The target is a putative quinol monooxygenase from Mycobacterium malmoense.

Target sequence: MPVTVLLELRLKPEAVPAARDIMRRALQDTRAFAGNLGTDVLVDQDDEAHWIINELWETVEHDEAYRKFRAGEGRLTELPLLLAAPPVKTRYVTTDV

Starting minibinder sequence: SLAELNALEEEVKQKLAYARAERAKQGAGSPKRKEAEKLIEFYEEQLDAIRELKAELRAEAQQ

All structures and binding outcomes described here are computational predictions, and none has been measured.

What happens when the binder takes the mutations Gly29Pro, Gln46Ile and Glu60Arg? Gln46, in its second helix, hydrogen-bonds to the backbone of target Pro80 and rests against Pro80 and Leu81. Gly29, in a loop, and Glu60, late in the second helix, make no lasting contact. Predicted affinity is lower, so the starting design remains the parent sequence. Ile46 still touches Pro80, but its side chain cannot form the hydrogen bond, and both it and binder Ile50 lose Leu81. These losses probably explain the decline.

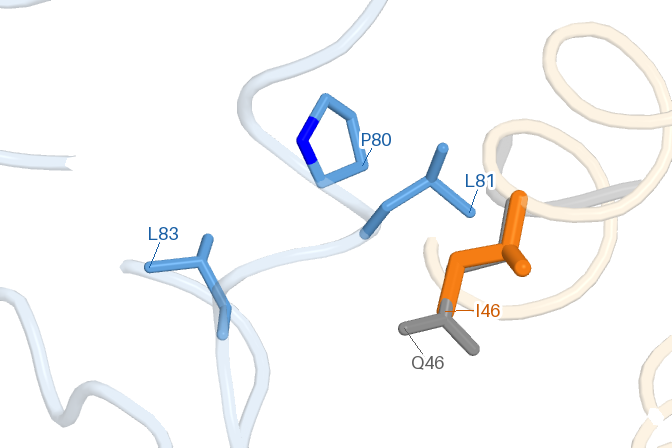
Gln46Ile, with the old side chain in gray, the new one in orange, and target Pro80, Leu81 and Leu83 in blue. Throughout, dashed lines are the polar contacts of just the one model drawn; a bond that most other predictions lack is treated as absent in the text.

How does the binder fare with Phe42Arg, Glu45Phe and Glu52Asn, all in the second helix? Phe42 lies across target Pro80, Leu83, Ala85, Pro86 and Pro87, Glu45 touches Pro80, and Glu52 meets Thr77 and forms a salt bridge with Arg75. The combination is expected to hurt badly, and the variant cannot be placed reliably on the target. Putting a charge on a nonpolar patch and removing a salt bridge are both plausible causes.

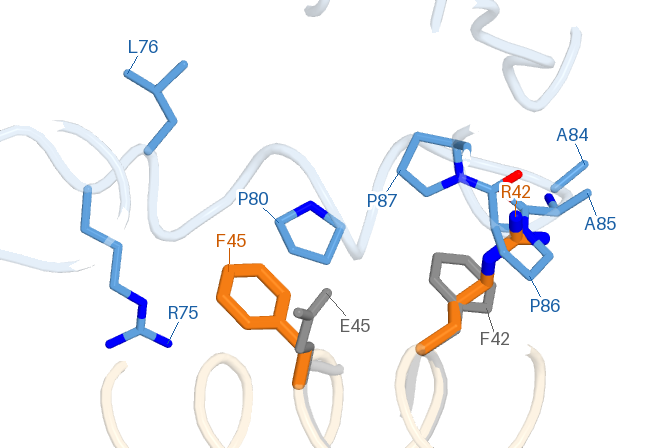
Phe42Arg and Glu45Phe, laid onto the parent's pose near target Arg75, Pro80, Pro86 and Pro87.

What do Glu45Tyr, Ile50Lys and Leu53Asn do together? The original residues, all in the second helix, touch target Pro80, Leu81 and Glu78, respectively. This variant is predicted to diminish binding sharply. Tyr45 reaches Pro87 as well as Pro80, but Lys50 and Asn53 hold no steady contact. The binder also shifts, separating its Leu39 from target Pro86, its Phe42 from Pro80 and its Gln46 from Leu81. Making two hydrophobic side chains polar may have unseated the helix.

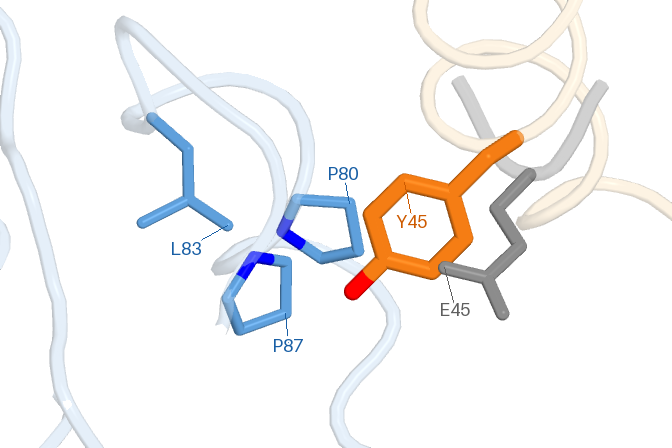
Glu45Tyr beside target Pro80, Leu83 and Pro87.

Do Glu45Leu, Gln46Tyr and Glu52Asp help or hurt? In the parent sequence, Glu45 leans on target Pro80, Gln46 bonds to that proline's backbone, and Glu52 pairs with Arg75. Predicted affinity is much lower, and no dependable bound arrangement emerges. Tyrosine may be too bulky for the glutamine's place, and aspartate may be too short for the salt bridge, but the mutations cannot be judged separately.

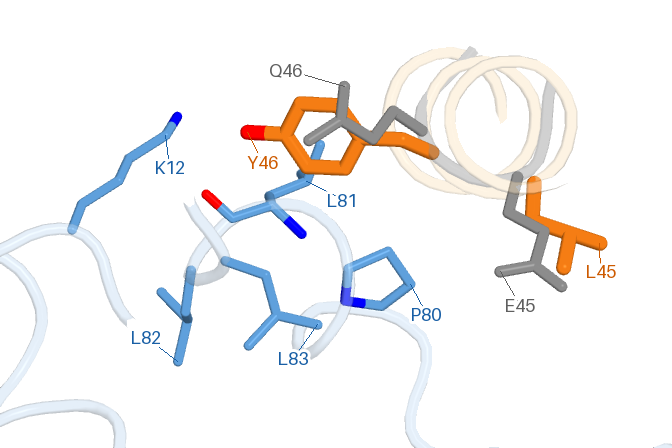
Gln46Tyr and Glu45Leu, superimposed on the parent's pose near target Pro80, Leu81 and Leu83.

What if the binder swaps nonpolar residues for other nonpolar ones, with Leu39Ala and Ile50Leu? Leu39, in the second helix, sits against target Pro86, and Ile50 against Leu81. The pair is expected to hurt binding. Leu50 keeps the contact with Leu81, whereas Ala39 only grazes Pro86. The shortened side chain at 39 is the likelier cause, though the altered shape at 50 could contribute.

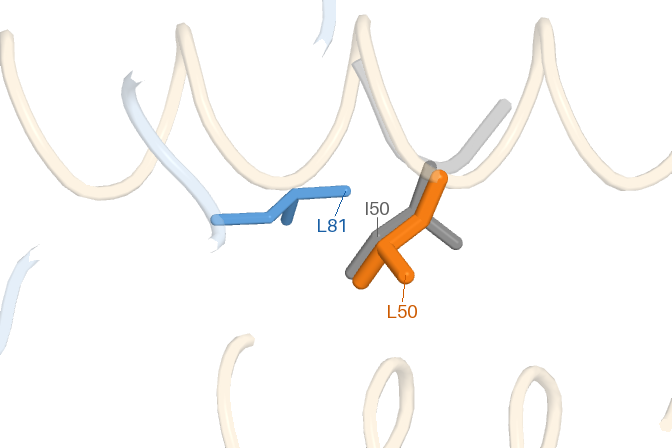
Ile50Leu next to target Leu81.

How do Leu8Gln, Leu39Met and Glu52Lys affect the binder? Leu8, in the first helix, brushes target Leu81, Leu39 touches Pro86, and Glu52 engages Arg75 and Thr77. Predicted affinity is lower than for the parent sequence. Met39 preserves the Pro86 contact, but Gln8 has no steady partner, and Lys52 gives up the salt bridge and only skims Thr77. Reversing the charge opposite a target arginine probably accounts for much of the loss.

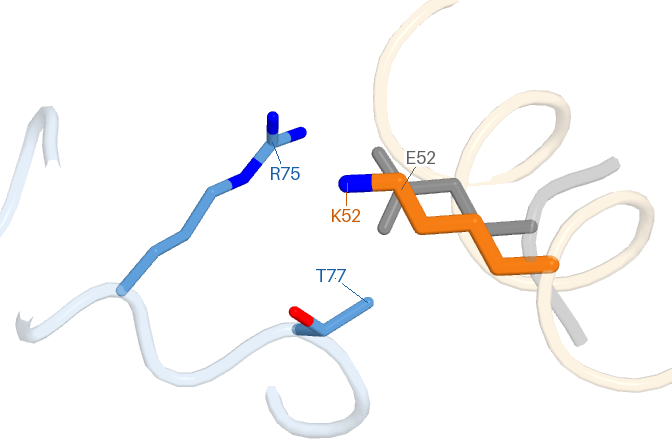
Glu52Lys with target Arg75 and Thr77.

What comes of Lys38Glu, Ala49Val and Glu52Arg? Along the second helix, Lys38 lightly touches target Pro86, Ala49 nestles against Thr77 and Leu81, and Glu52 pairs with Arg75. These mutations are predicted to diminish binding. Glu38 remains marginal, Val49 keeps only Leu81, and Arg52 brings its positive charge close to that of Arg75. Binder Phe42 also loses Pro80, and binder Leu53 loses Glu78. Charge repulsion, perhaps with crowding by the branched valine, is a reasonable explanation.

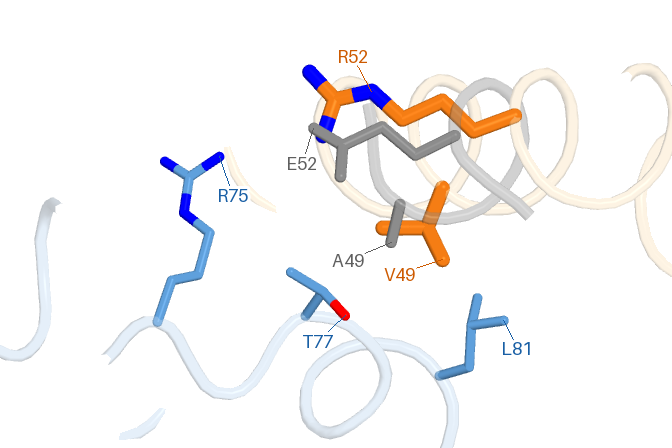
Ala49Val and Glu52Arg near target Arg75, Thr77 and Leu81.

What is the effect of Lys34Arg with Ala49Ser? Lys34, early in the second helix, has no regular contact, while Ala49 touches target Thr77 and Leu81. Predicted affinity is higher, and this variant becomes the parent sequence. Ser49 keeps both contacts and adds hydrogen bonds to target Arg75 and the backbone of Thr77. Binder Glu52 gains a hydrogen bond to Thr77, although Phe42 loses target Pro80. Since Arg34 makes no steady contact either, the gain probably comes from serine, which supplies a hydroxyl with little extra bulk.

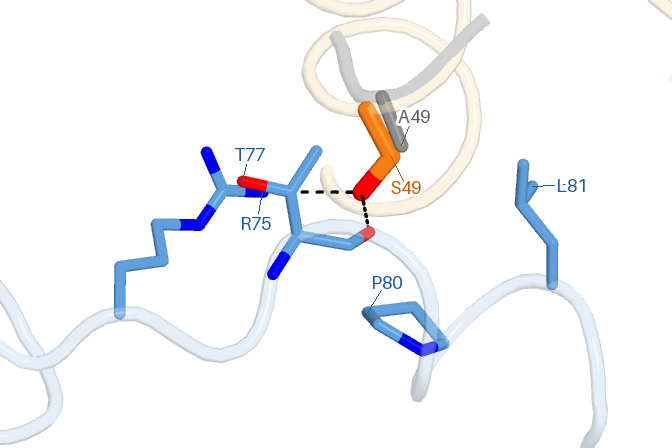
Ala49Ser among target Arg75, Thr77, Pro80 and Leu81.

How does this new parent respond to Phe42Leu, Glu45Trp and Ser49Thr? Phe42 covers target Leu83 and Ala85 through Pro87, Glu45 touches Pro80, and Ser49 bonds to Arg75 and Thr77. The set is expected to hurt. Leu42 exchanges Pro87 for Ala84, Trp45 spans Pro80, Leu83 and Pro87, and Thr49 touches only Leu81, its hydrogen bonds gone. Elsewhere in the binder, Lys38 replaces Leu39 against Pro86, Gln46 gains a bond to the Leu83 backbone, and Glu52 lets go of Thr77. The losses around Thr77 may outweigh the added contacts.

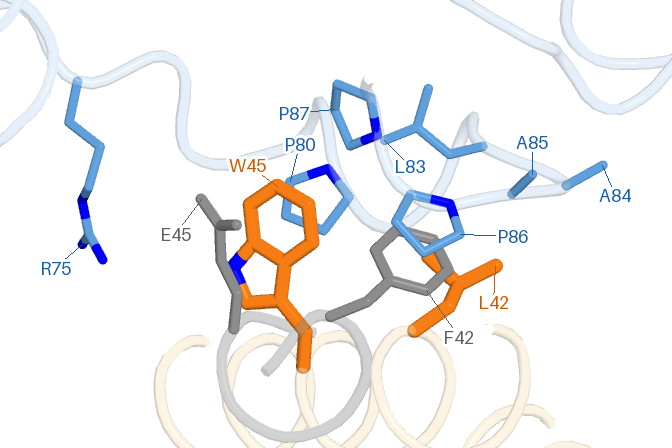
Phe42Leu and Glu45Trp facing target Pro80 and Leu83 through Pro87.

What does Ser49Glu do on its own? The binder's serine lies against target Thr77 and Leu81, bonding to Arg75 and the Thr77 backbone. This single mutation is predicted to diminish binding severely, leaving no trustworthy model of the complex. Although glutamate could in principle pair with Arg75, a long, charged side chain probably cannot fit where the helix comes so close to the target.

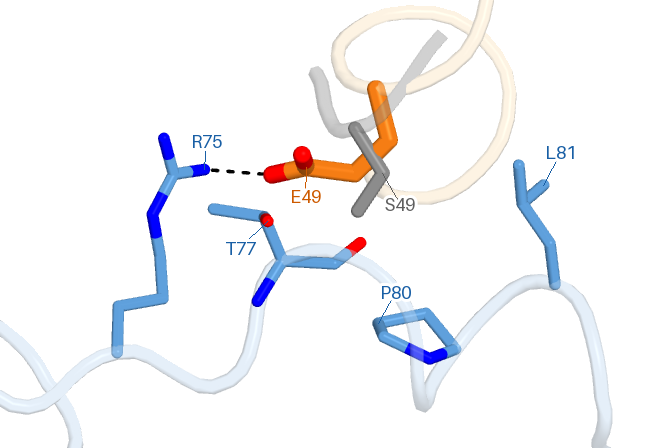
Ser49Glu with target Arg75, Thr77, Pro80 and Leu81.

What about Ser49Gln together with Glu52Lys? Both original binder residues make polar contacts with target Arg75 and Thr77. Predicted affinity is far lower, and the binder's placement becomes uncertain. Glutamine is neutral but about as large as glutamate, which fits a size limit at 49. The charge reversal at 52 may be doing harm as well.

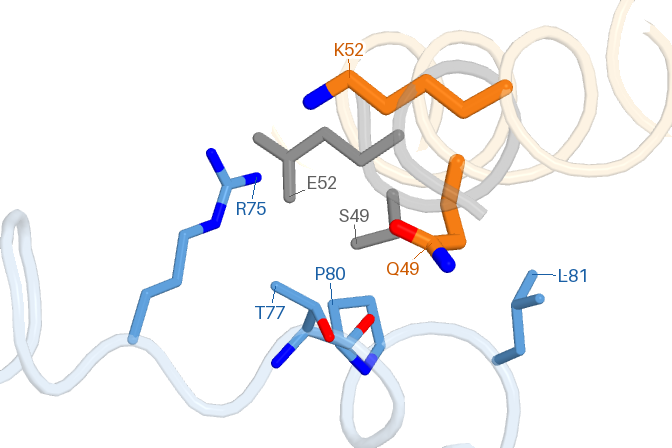
Ser49Gln and Glu52Lys near target Arg75, Thr77 and Leu81.

What follows from placing isoleucine at two binder positions, with Phe42Ile and Leu53Ile? Phe42 rests on the target loop from Leu83 to Pro87, and Leu53 now touches Thr77 and Glu78. The variant is expected to hurt binding greatly, and it yields no reliable contacts to inspect. Hydrophobicity alone seems insufficient: isoleucine branches close to the backbone and may match neither the ring's broad face nor leucine's reach.

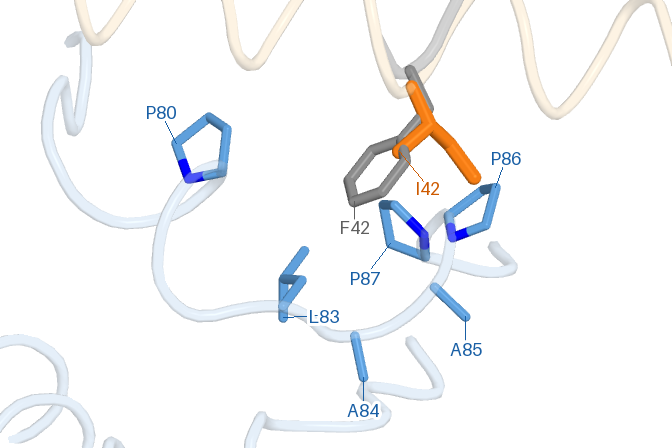
Phe42Ile, overlaid on the parent's pose beside target Pro80 and Leu83 through Pro87.

Does shortening a binder side chain with Glu45Asp matter? Glu45 touches only target Pro80. Predicted affinity is essentially unchanged, and the parent sequence is kept. Asp45 retains Pro80 and forms a salt bridge with Arg75, while binder Phe42 picks up Ala84. However, target Thr77 loses its packing with Ser49 and its hydrogen bond with Glu52, so gains and losses may cancel.

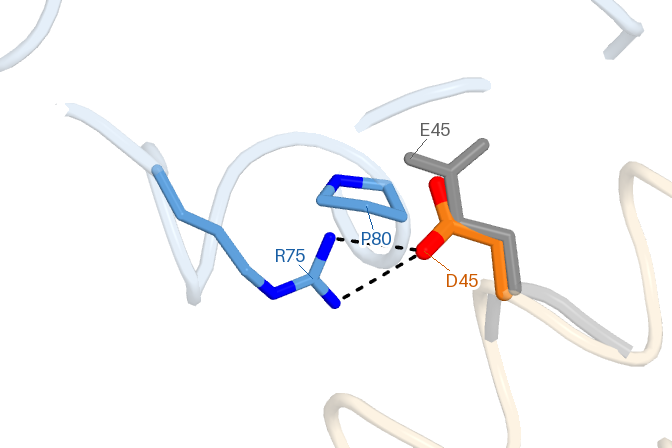
Glu45Asp beside target Arg75 and Pro80.

And if the same glutamate, resting on target Pro80, undergoes Glu45Trp alone? This mutation is predicted to boost binding and is carried forward. Trp45 contacts target Pro80, Leu83 and Pro87, while binder Phe42 gains Ala84 and Ser49 gains Pro80. The large indole ring likely helps by covering nonpolar surface that glutamate left open. Its earlier appearance alongside Phe42Leu and Ser49Thr shows how companion mutations can hide a useful change.

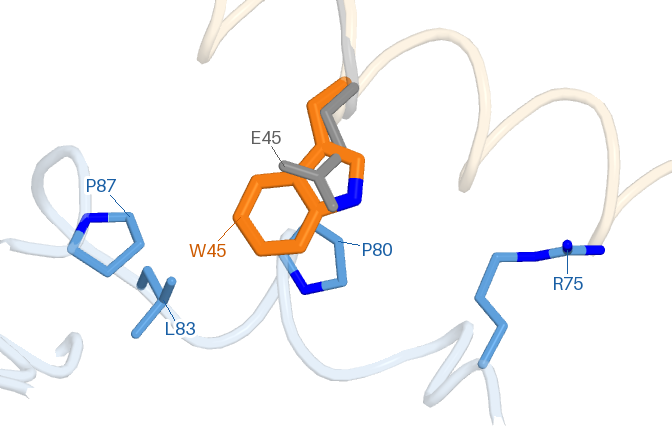
Glu45Trp with target Arg75, Pro80, Leu83 and Pro87.

With Trp45 in place, what do Gln46Asn and Leu53Glu bring? Binder Gln46 bonds to the backbone of target Pro80 and touches Leu81, while Leu53 meets Thr77 and Glu78. Predicted affinity is much lower, with no convincing placement on the target. Asparagine keeps the amide but may fall short of the backbone, and Glu53 would put a negative charge near Glu78. Either could be responsible.

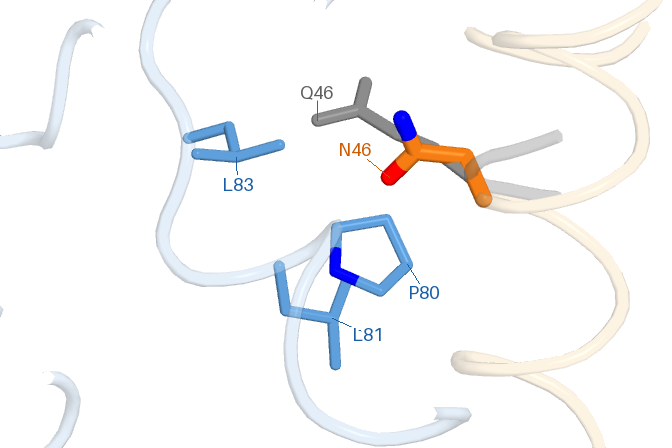
Gln46Asn near target Pro80, Leu81 and Leu83.

How does a variant with Phe42Arg, Ser49Val and Leu53Met compare? In the parent sequence, Phe42 spans target Leu83 through Pro87, Ser49 bonds to the Thr77 backbone, and Leu53 lies against Thr77 and Glu78. The mutations are expected to hurt a great deal, and the binding geometry is left unresolved. Arginine probably suits the nonpolar loop poorly, and valine has no hydroxyl for the hydrogen bond. Methionine's share is unknown.

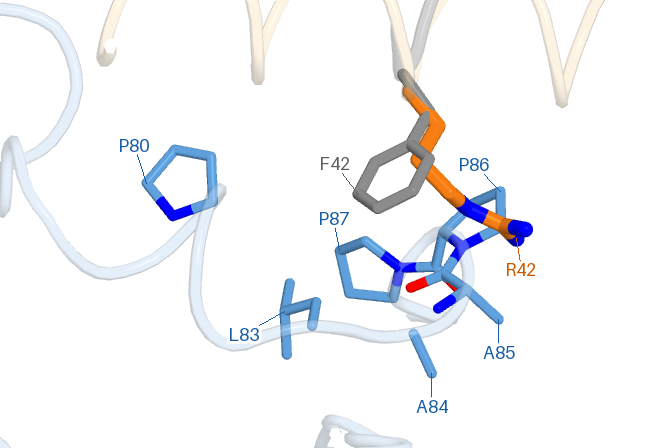
Phe42Arg, set onto the parent's pose by target Pro80 and Leu83 through Pro87.

What happens with Glu4Tyr and Tyr18Lys in the binder's first helix and Glu56Arg in its second? None of the original residues has a steady target contact. Predicted affinity is higher, and all three mutations enter the parent sequence. Arg56 lies against target Thr77 and hydrogen-bonds to it, though binder Ser49 loses Pro80. Tyr4 and Lys18 make no lasting contact, so the long arginine extending the interface is the likeliest source of the gain, although no variant tests it alone.

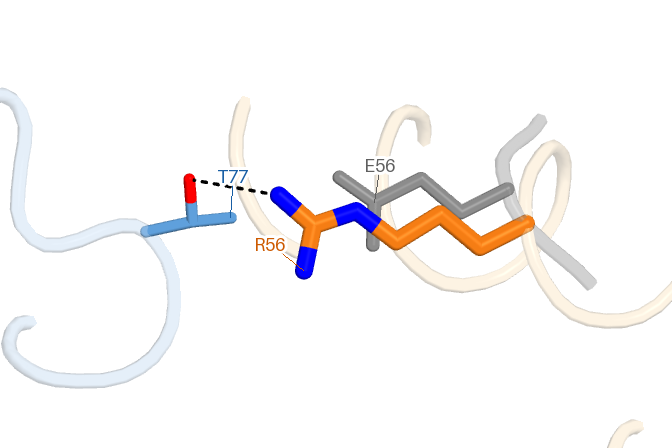
Glu56Arg next to target Thr77.

Does Ala61Gln make a difference? Ala61 sits near the end of the binder's second helix, with no stable target contact. Predicted affinity stays about the same, and the mutation is not kept. Gln61 finds no partner either, presumably because it lies beyond the binding surface.

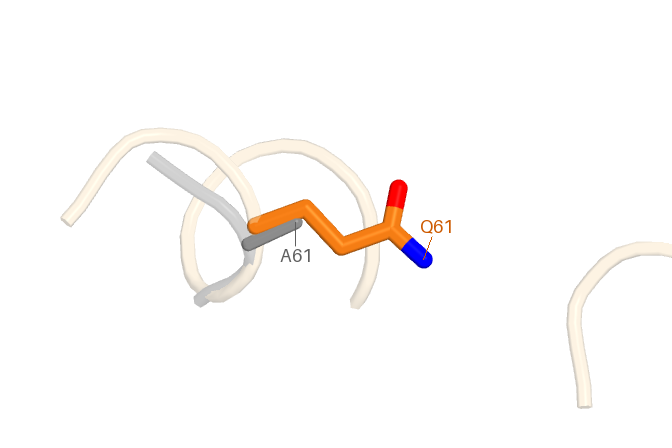
Ala61Gln, with no target residue close enough to be drawn.

The best design overall carries Glu4Tyr, Tyr18Lys, Lys34Arg, Glu45Trp, Ala49Ser and Glu56Arg. Its predicted affinity is much higher than that of the starting design, and its interface is modelled with confidence.

Final sequence: SLAYLNALEEEVKQKLAKARAERAKQGAGSPKRREAEKLIEFYEWQLDSIRELKARLRAEAQQ

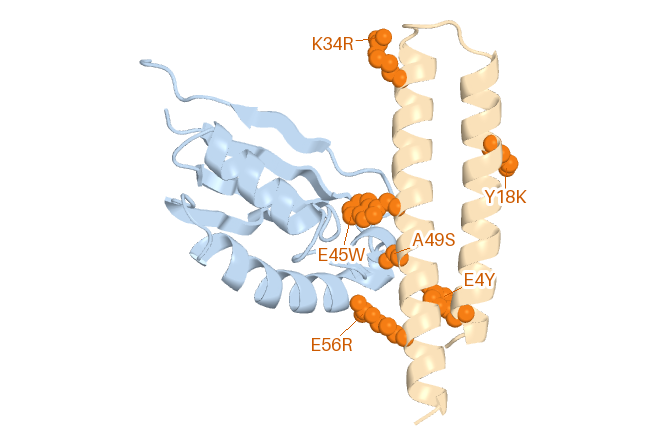
The whole final complex, with the target in pale blue, the binder in pale orange, and side chains that differ from the start as orange spheres.

Against this target, the predictions favor a helix that combines a nonpolar patch with a polar one. The target's Pro80 and its loop from Leu83 to Pro87 are best covered by large hydrophobic side chains: binder Leu39, Phe42 and Trp45, with the tryptophan supported by a single mutation. In the middle, binder Gln46 supplies an amide long enough to bond to the Pro80 backbone, while binder Ile50 and Leu8 give target Leu81 hydrophobic neighbors.

Around target Arg75 and Thr77, the predictions favor a small hydrogen-bonding serine at binder position 49, a glutamate at 52 for the salt bridge, a leucine at 53 against Thr77 and Glu78, and probably an arginine at 56. They argue most directly against glutamate at 49. On the evidence of combined mutations, they also disfavor other long or branched residues at 49, positive charge at 52, loss of the ring at 42, replacement of Gln46, trimming Leu39, and polar residues at 50 or 53.